# Antibody Fv design against a DUF5615 domain protein

Target, a DUF5615 domain-containing protein from a Hyphomonadaceae bacterium: MRFLVDTNLPPALATWLIARGQEARHAAVVLSPQADDRAIWAEAIATGAVVITKDSDYLDLAARVGGARVVLLRCGNLKLAPFRAWFEARWPTVEGLLDLGETALELR

Starting Fv: VH: EVQLVESGGGLVQPGGSLRLSCAASGFTFSDYKIHWVRQAPGKGLEWVASIWAVNGNTYYADSVKGRFTISADTSKNTAYLQMNSLRAEDTAVYYCARYHLFKGFAYWGQGTLVTVSS VL: DIQMTQSPSSLSASVGDRVTITCRASQSINNWLAWYQQKPGKAPKLLIYSASKLESGVPSRFSGSRSGTDFTLTISSLQPEDFATYYCQQNEGPPFTFGQGTKVEIK

Predicted structure:
Amino acid sequence: MRFLVDTNLPPALATWLIARGQEARHAAVVLSPQADDRAIWAEAIATGAVVITKDSDYLDLAARVGGARVVLLRCGNLKLAPFRAWFEARWPTVEGLLDLGETALELR
Amino acid sequence: EVQLVESGGGLVQPGGSLRLSCAASGFTFSDYKIHWVRQAPGKGLEWVASIWAVNGNTYYADSVKGRFTISADTSKNTAYLQMNSLRAEDTAVYYCARYHLFKGFAYWGQGTLVTVSS
Amino acid sequence: DIQMTQSPSSLSASVGDRVTITCRASQSINNWLAWYQQKPGKAPKLLIYSASKLESGVPSRFSGSRSGTDFTLTISSLQPEDFATYYCQQNEGPPFTFGQGTKVEIK
Repeated sequence: MRFLVDTNLPPALATWLIARGQEARHAAVVLSPQADDRAIWAEAIATGAVVITKDSDYLDLAARVGGARVVLLRCGNLKLAPFRAWFEARWPTVEGLLDLGETALELR
Repeated sequence: EVQLVESGGGLVQPGGSLRLSCAASGFTFSDYKIHWVRQAPGKGLEWVASIWAVNGNTYYADSVKGRFTISADTSKNTAYLQMNSLRAEDTAVYYCARYHLFKGFAYWGQGTLVTVSS
Repeated sequence: DIQMTQSPSSLSASVGDRVTITCRASQSINNWLAWYQQKPGKAPKLLIYSASKLESGVPSRFSGSRSGTDFTLTISSLQPEDFATYYCQQNEGPPFTFGQGTKVEIK
């Protein structure tokens, strides 16, 4: 599955997804550090990528524009190691729901 | 079907200018990055420039920076490469290509030849 | 800038041979490497992306692998239509850079 990780999330998340056999890129690294929501959403549509973000504005993009899928992380401002543990604990749920065709996920 | 068609190549003197066009069809032009990649006769491939049509952001290879300008007209589904201050080493076949973030250059035009010679 | 060093520059092989082409990146590019085939007078054609993933419509005799910054394109049983020049390309980011190419000649 393809993922595009929003600029406000750590680049390491893309690396963790790759280690799990997924395709993943970080928007700040491959697009621009200043890539905005519209640019990221357009790229997700073009490539079939799922956007991973902490920005709830992407739920509006999913509902109003469509054409791509989003995983919204409600994890607050965790340091990298706690963030990794938080994300990895929830990964089986994310993978399962996306495999079932869910288009917008919110993880707490 | 995705198509990219380059035009505007030809013979030009050193110091001259030339504008290449890349006409696109079969996809929503504003959703993609368009790139120019060139190949000198008998040589390898060299990336030249890119434009991200959604926001107009551009990137250039150092070898052309300040001399070449990439642009796009989304109403015509066309990208352009304005080449100024041309040099003999700019002689190449110029391809336009549609970039895929995960795949690289998945779609290519057939190229247009630019010859810079006295 | 990321340099891509490709070897060999040319090779000759017979139909049915196993052919291996290598490419080395000057720094880590993760798995962001693509392989292209180019025949004379034609545009390059994408074969392999993300180091090892086969593009749609490409024969299964083509495969790619990665070991650190070393990347390999393998043709398991060379066919007459595989006469071409092969390029690697780093897809980490701009400036995008290509290997210098490997010309494969059929004996």

The site spanned the target's strand residues R2 and E23–R25, the stretch around V30 and L31, and a helix running through A39, E43 and T47. In the starting design, CDR-H3 lay against the strands, CDR-H1 and CDR-H2 met the helix and L31, and the light chain touched I18 and E23–R25.

Binder residues carry the prefix H: (heavy) or L: (light), and target residues have none. Numbering is sequential along each chain. All structures and binding effects here were computed, not measured. Each candidate was built on and compared with the baseline, the best design up to that point.

## 1. L:S50R

L:S50R lowered predicted affinity sharply. The CDR-L2 serine had only grazed E23. Arginine could in principle pair with that acid, but no reliable complex emerged, perhaps because the side chain was too long for the space.

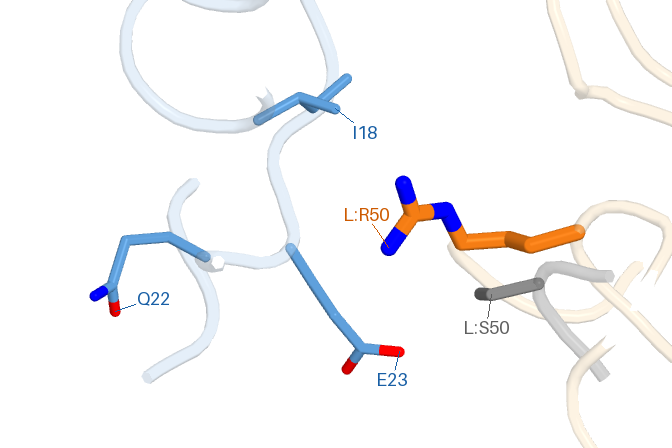
L:S50R near I18, Q22 and E23, with the old side chain gray, the new one orange and target residues blue. Only one of the repeated predictions is pictured each time, with dashes for its possible hydrogen bonds; a bond that most other predictions lack is treated as absent in the text.

## 2. L:N30F and L:W32D

With L:N30F and L:W32D in CDR-L1, predicted affinity fell steeply. L:N30 had brushed T15 and I18, while L:W32 had rested on I18, A24 and R25. The candidate could not be placed with confidence, and either the added ring or the swap of a broad surface for a charge could have been responsible.

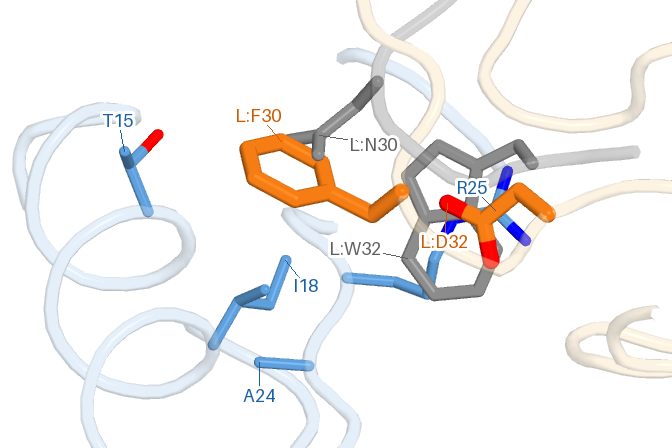
L:N30F and L:W32D beside T15, I18, A24 and R25.

## 3. H:Y32F and H:Y99F

H:Y32F and H:Y99F raised predicted affinity and entered the baseline. Each removed a hydroxyl. In CDR-H1, H:F32 extended the tyrosine's contact with A46 to A42 and E43, while in CDR-H3, H:F99 traded a faint contact with R25 for one with V30. H:K33 replaced H:Y59 in hydrogen bonding to the L31 backbone, and H:L101 shifted its packing from R25 to L31. The less polar rings may have settled closer to the target, though their contributions were not separated here.

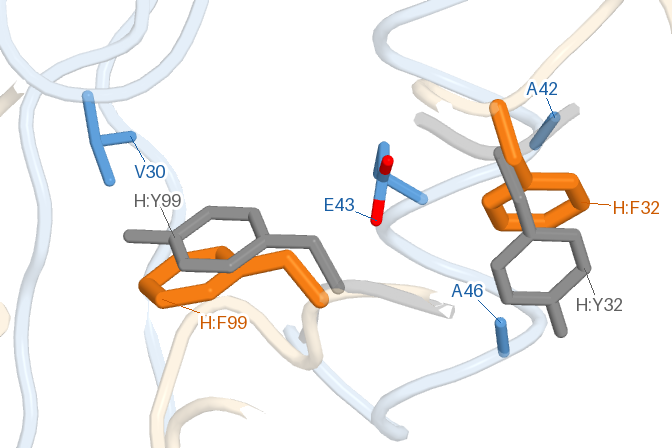
H:Y32F and H:Y99F near V30, A42, E43 and A46, with the old binder laid onto the new pose.

## 4. H:L101F

Predicted affinity dropped far below the baseline with H:L101F. This CDR-H3 leucine had nestled among L4, V30, L31 and E43, its backbone hydrogen bonded to R25. Phenylalanine kept all of that, added packing on R25 and A27, and made a backbone bond to E43. However, the H:K33 bond to L31 and a salt bridge between L:K53 and E23 disappeared. The ring may have been too large to fit without disturbing its surroundings.

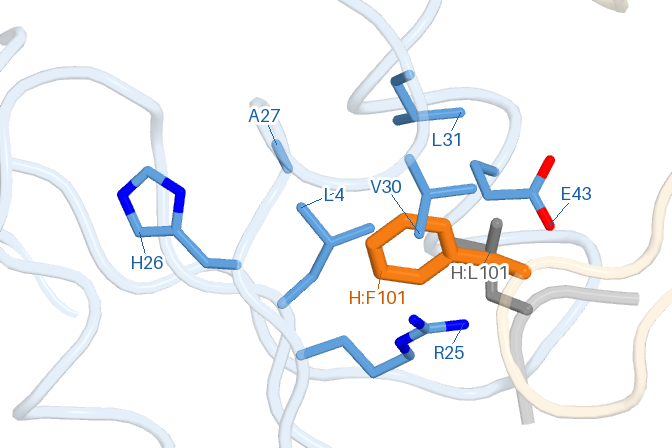
H:L101F among L4, R25, V30, L31 and E43.

## 5. L:N30Y

L:N30Y alone caused a large fall in predicted affinity. The asparagine had barely reached I18, and tyrosine left no dependable pose. This suggested little room for a ring here, so L:N30F might have been enough to spoil candidate 2.

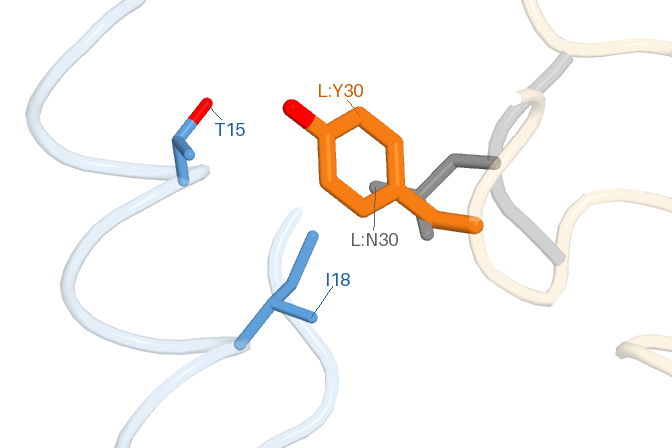
L:N30Y beside T15 and I18.

## 6. H:D31S and L:W32I

H:D31S with L:W32I left predicted affinity about level, and neither was kept. In CDR-H1, serine only skimmed A42 and E43, where aspartate had packed against A42. Isoleucine retained R25 but lost the tryptophan's contacts with I18 and A24, and the L:K53 salt bridge also went. A new hydrogen bond from H:K33 to the V30 backbone may have offset these losses.

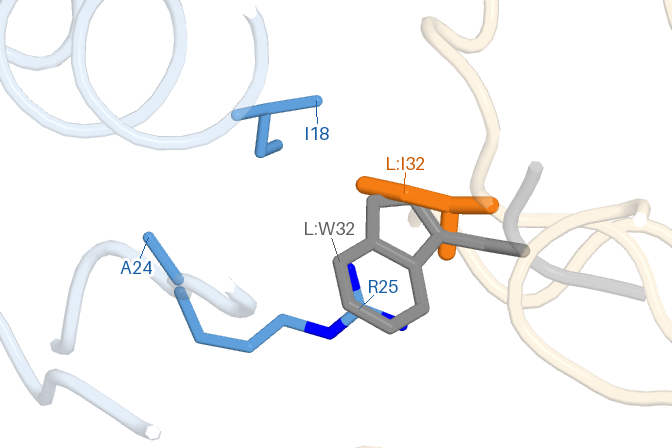
L:W32I near I18, A24 and R25.

## 7. H:K33L and H:N55D

Predicted affinity rose with H:K33L and H:N55D, and both were carried forward. Leucine in CDR-H1 replaced the lysine's hydrogen bond to the L31 backbone with packing against L31, and H:F99 firmed up against V30. In CDR-H2, H:D55 lightly touched S32, Q34 and A35, where asparagine had made no lasting contact. A nonpolar partner plausibly suited the V30–L31 patch better than a charge, but neither change was tested alone.

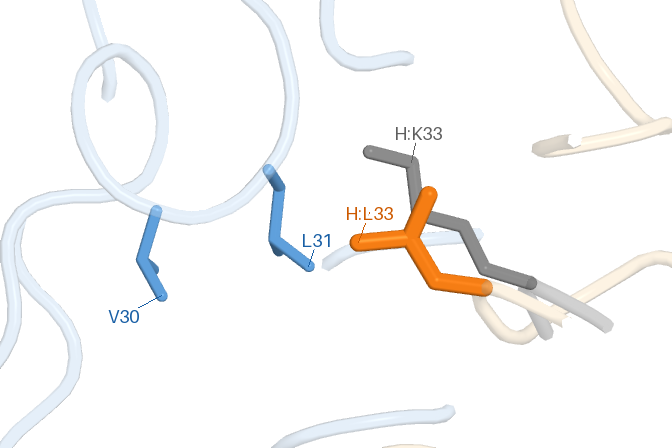
H:K33L beside V30 and L31.

## 8. H:F99Y and L:N91S

Combining H:F99Y with L:N91S made predicted affinity fall. Restoring the hydroxyl loosened the ring's packing on V30 to glancing contacts with V30 and R25. In CDR-L3, serine preserved the backbone hydrogen bond to R25. The visible loss was thus at H:99, although the serine may have contributed.

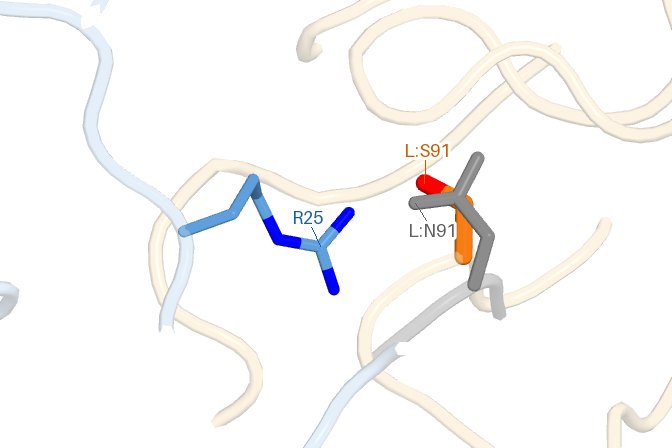
L:N91S next to R25.

## 9. H:R98F and L:E92F

H:R98F and L:E92F made no appreciable difference to predicted affinity, so the baseline stood. At the base of CDR-H3, H:F98 lost the arginine's marginal contact with A46. In CDR-L3, L:F92 kept the backbone bond to R25 and added packing on V29. Elsewhere, H:W52 reached E43 while H:D31 left A42, so gains and losses may have cancelled.

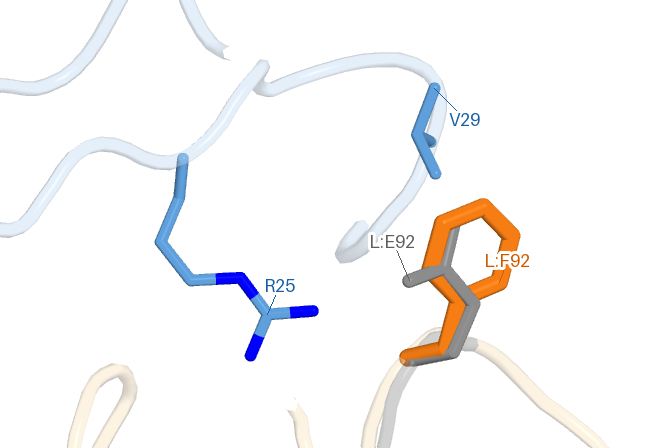
L:E92F near R25 and V29.

## 10. H:V54F and L:S50V

Predicted affinity held roughly steady after H:V54F and L:S50V, and neither was adopted. In CDR-H2, phenylalanine leaned on D36 and R38, which valine had only brushed along with A39. L:V50, like serine, scarcely met E23. A ring against charged, probably exposed residues may have offered little benefit.

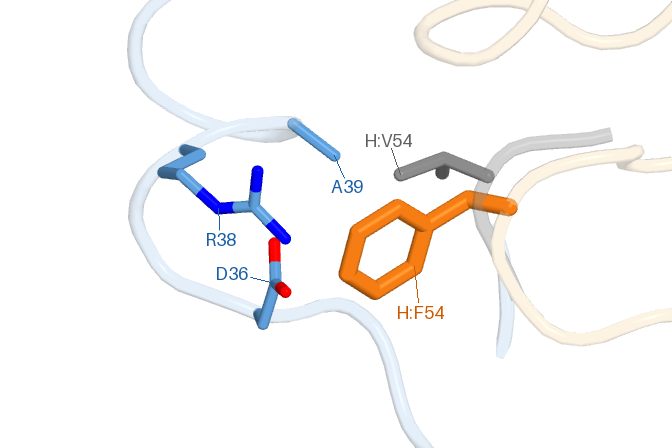
H:V54F beside D36, R38 and A39.

## 11. H:L101G and L:E92Y

A steep fall in predicted affinity followed H:L101G and L:E92Y. Both original residues had bonded to R25 through their backbones, and the candidate had no trustworthy pose. Glycine was the likelier cause, since it removed the side chain between L4, V30, L31 and E43, whereas candidate 9 had accommodated a ring at L:92.

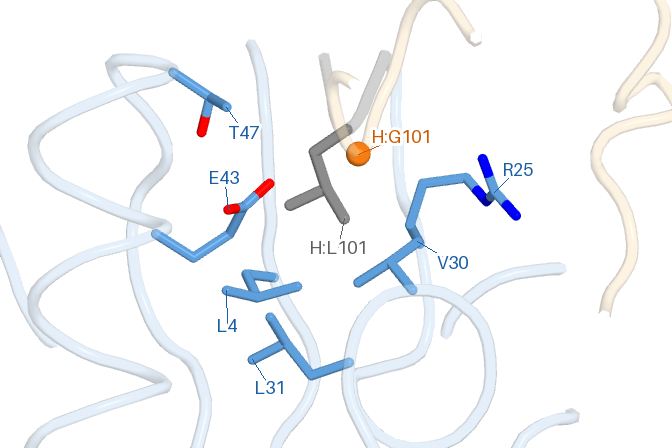
H:L101G among L4, R25, V30, L31 and E43.

## 12. H:V54D and L:N30S

H:V54D together with L:N30S lowered predicted affinity. The aspartate put a negative charge close to D36, where valine had been neutral. L:S30 merely exchanged a light touch on T15 for one on I18. Repulsion from D36 was the more plausible explanation, though it was not isolated.

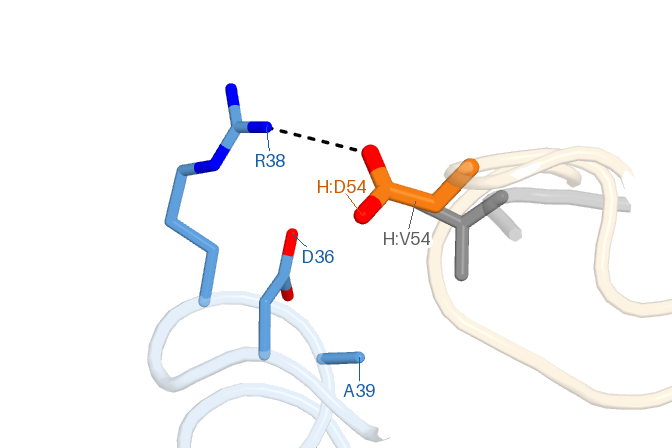
H:V54D near D36, R38 and A39.

## 13. H:D31E and H:L101R

Under H:D31E and H:L101R, predicted affinity fell a long way. No convincing complex was modelled. Glutamate lengthened the acid that had sat on A42, and arginine brought a long, charged side chain to the leucine's largely nonpolar pocket. The pocket mismatch probably mattered more, in line with the other replacements at H:101.

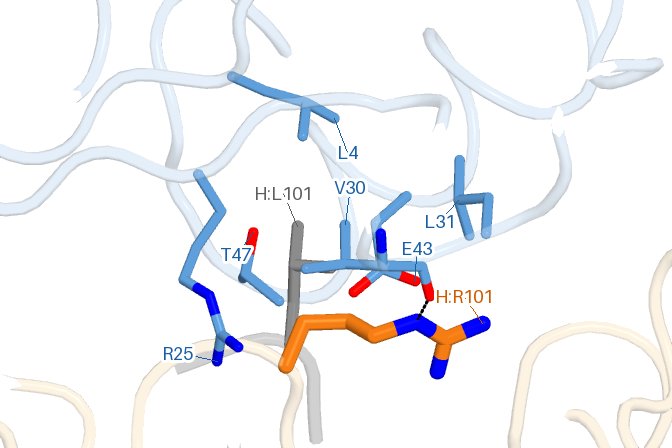
H:L101R among L4, R25, V30, L31 and E43.

## 14. L:W32F

L:W32F left predicted affinity essentially unchanged and was not retained. The smaller ring still covered I18 and R25 but lost A24, while L:N30 closed in on I18. As in candidate 6, the L:K53–E23 salt bridge vanished without a net cost, suggesting that neither it nor the full tryptophan was essential.

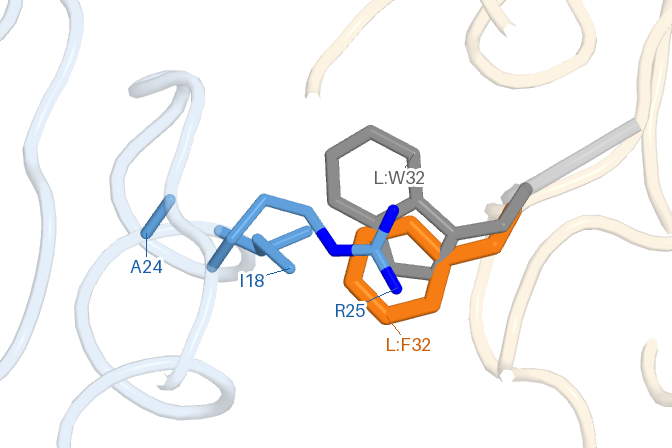
L:W32F beside I18, A24 and R25.

## 15. H:D31N

H:D31N raised predicted affinity and joined the baseline. Asparagine packed on A42 just as aspartate had, and H:K103 no longer sat close to the like-charged R2. Removing an acid near E43 while keeping its shape may also have helped. Serine in candidate 6 had removed the charge too, but it packed less well and came with a second change.

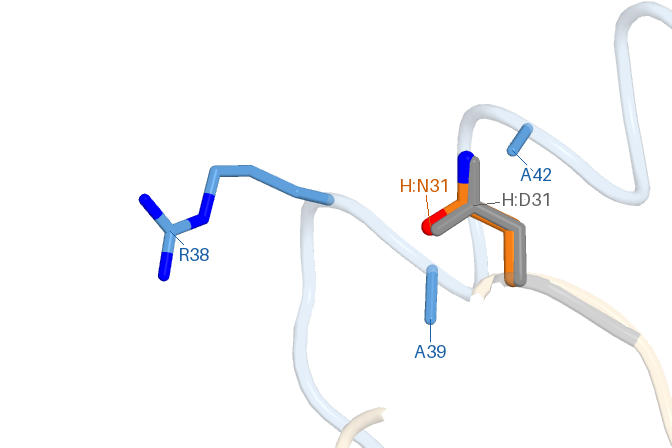
H:D31N near R38, A39 and A42.

## 16. H:F32Y

Reverting with H:F32Y sent predicted affinity sharply down. Phenylalanine had packed on E43 and A46, whereas tyrosine held only A46. The hydroxyl apparently kept the ring from seating against the helix, supporting a role for H:Y32F in candidate 3.

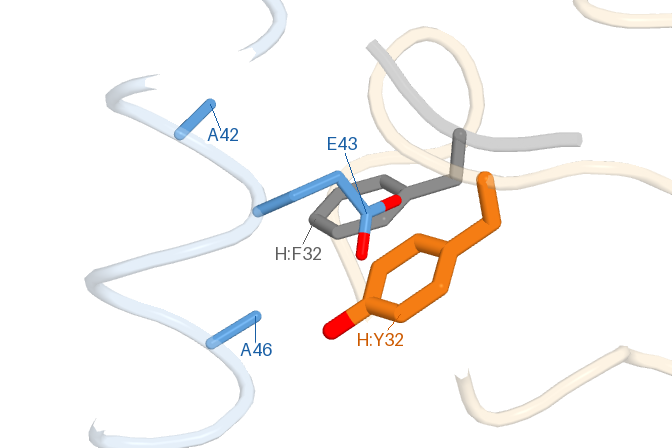
H:F32Y beside A42, E43 and A46.

## Final design

Candidate 15 was the best overall, carrying H:D31N, H:Y32F, H:K33L, H:N55D and H:Y99F. Its predicted affinity was far above that of the start, and its interface was modelled with confidence.

Final Fv: VH: EVQLVESGGGLVQPGGSLRLSCAASGFTFSNFLIHWVRQAPGKGLEWVASIWAVDGNTYYADSVKGRFTISADTSKNTAYLQMNSLRAEDTAVYYCARFHLFKGFAYWGQGTLVTVSS VL: DIQMTQSPSSLSASVGDRVTITCRASQSINNWLAWYQQKPGKAPKLLIYSASKLESGVPSRFSGSRSGTDFTLTISSLQPEDFATYYCQQNEGPPFTFGQGTKVEIK

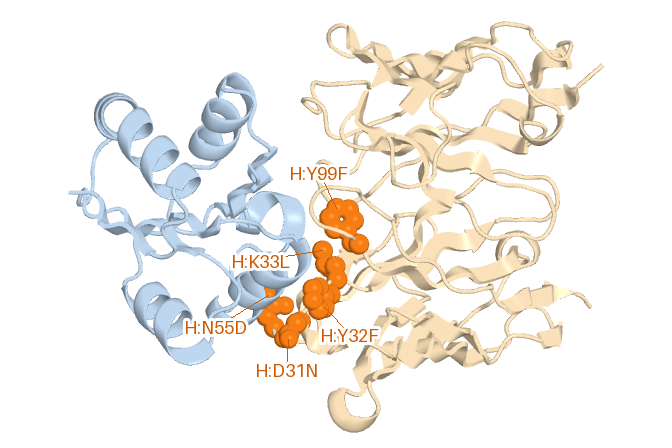
The final complex, with the target pale blue, the binder pale orange and side chains that differ from the start as orange spheres.

## What the target wants from a binder

The predictions favored a closely fitted, mostly nonpolar heavy-chain surface: leucine at H:101 against L4 and L31, phenylalanine at H:32 on E43 and A46, and neutral asparagine at H:31 on A42. H:L33 on L31, H:F99 on V30 and H:D55, finally hydrogen bonded to S32, were supported only in paired changes.

H:F102 across the strands and H:W52 between L31 and A39 made broad contacts but were never varied. R25 anchored backbone hydrogen bonds from H:101, L:91 and L:92, while L:32 accepted other large hydrophobic residues.

The predictions disfavored rings at L:30, arginine at L:50, a hydroxyl on the H:32 ring, every tested replacement of H:L101 and, less certainly, an acid at H:54 beside D36. Extra contacts alone did not ensure higher predicted affinity.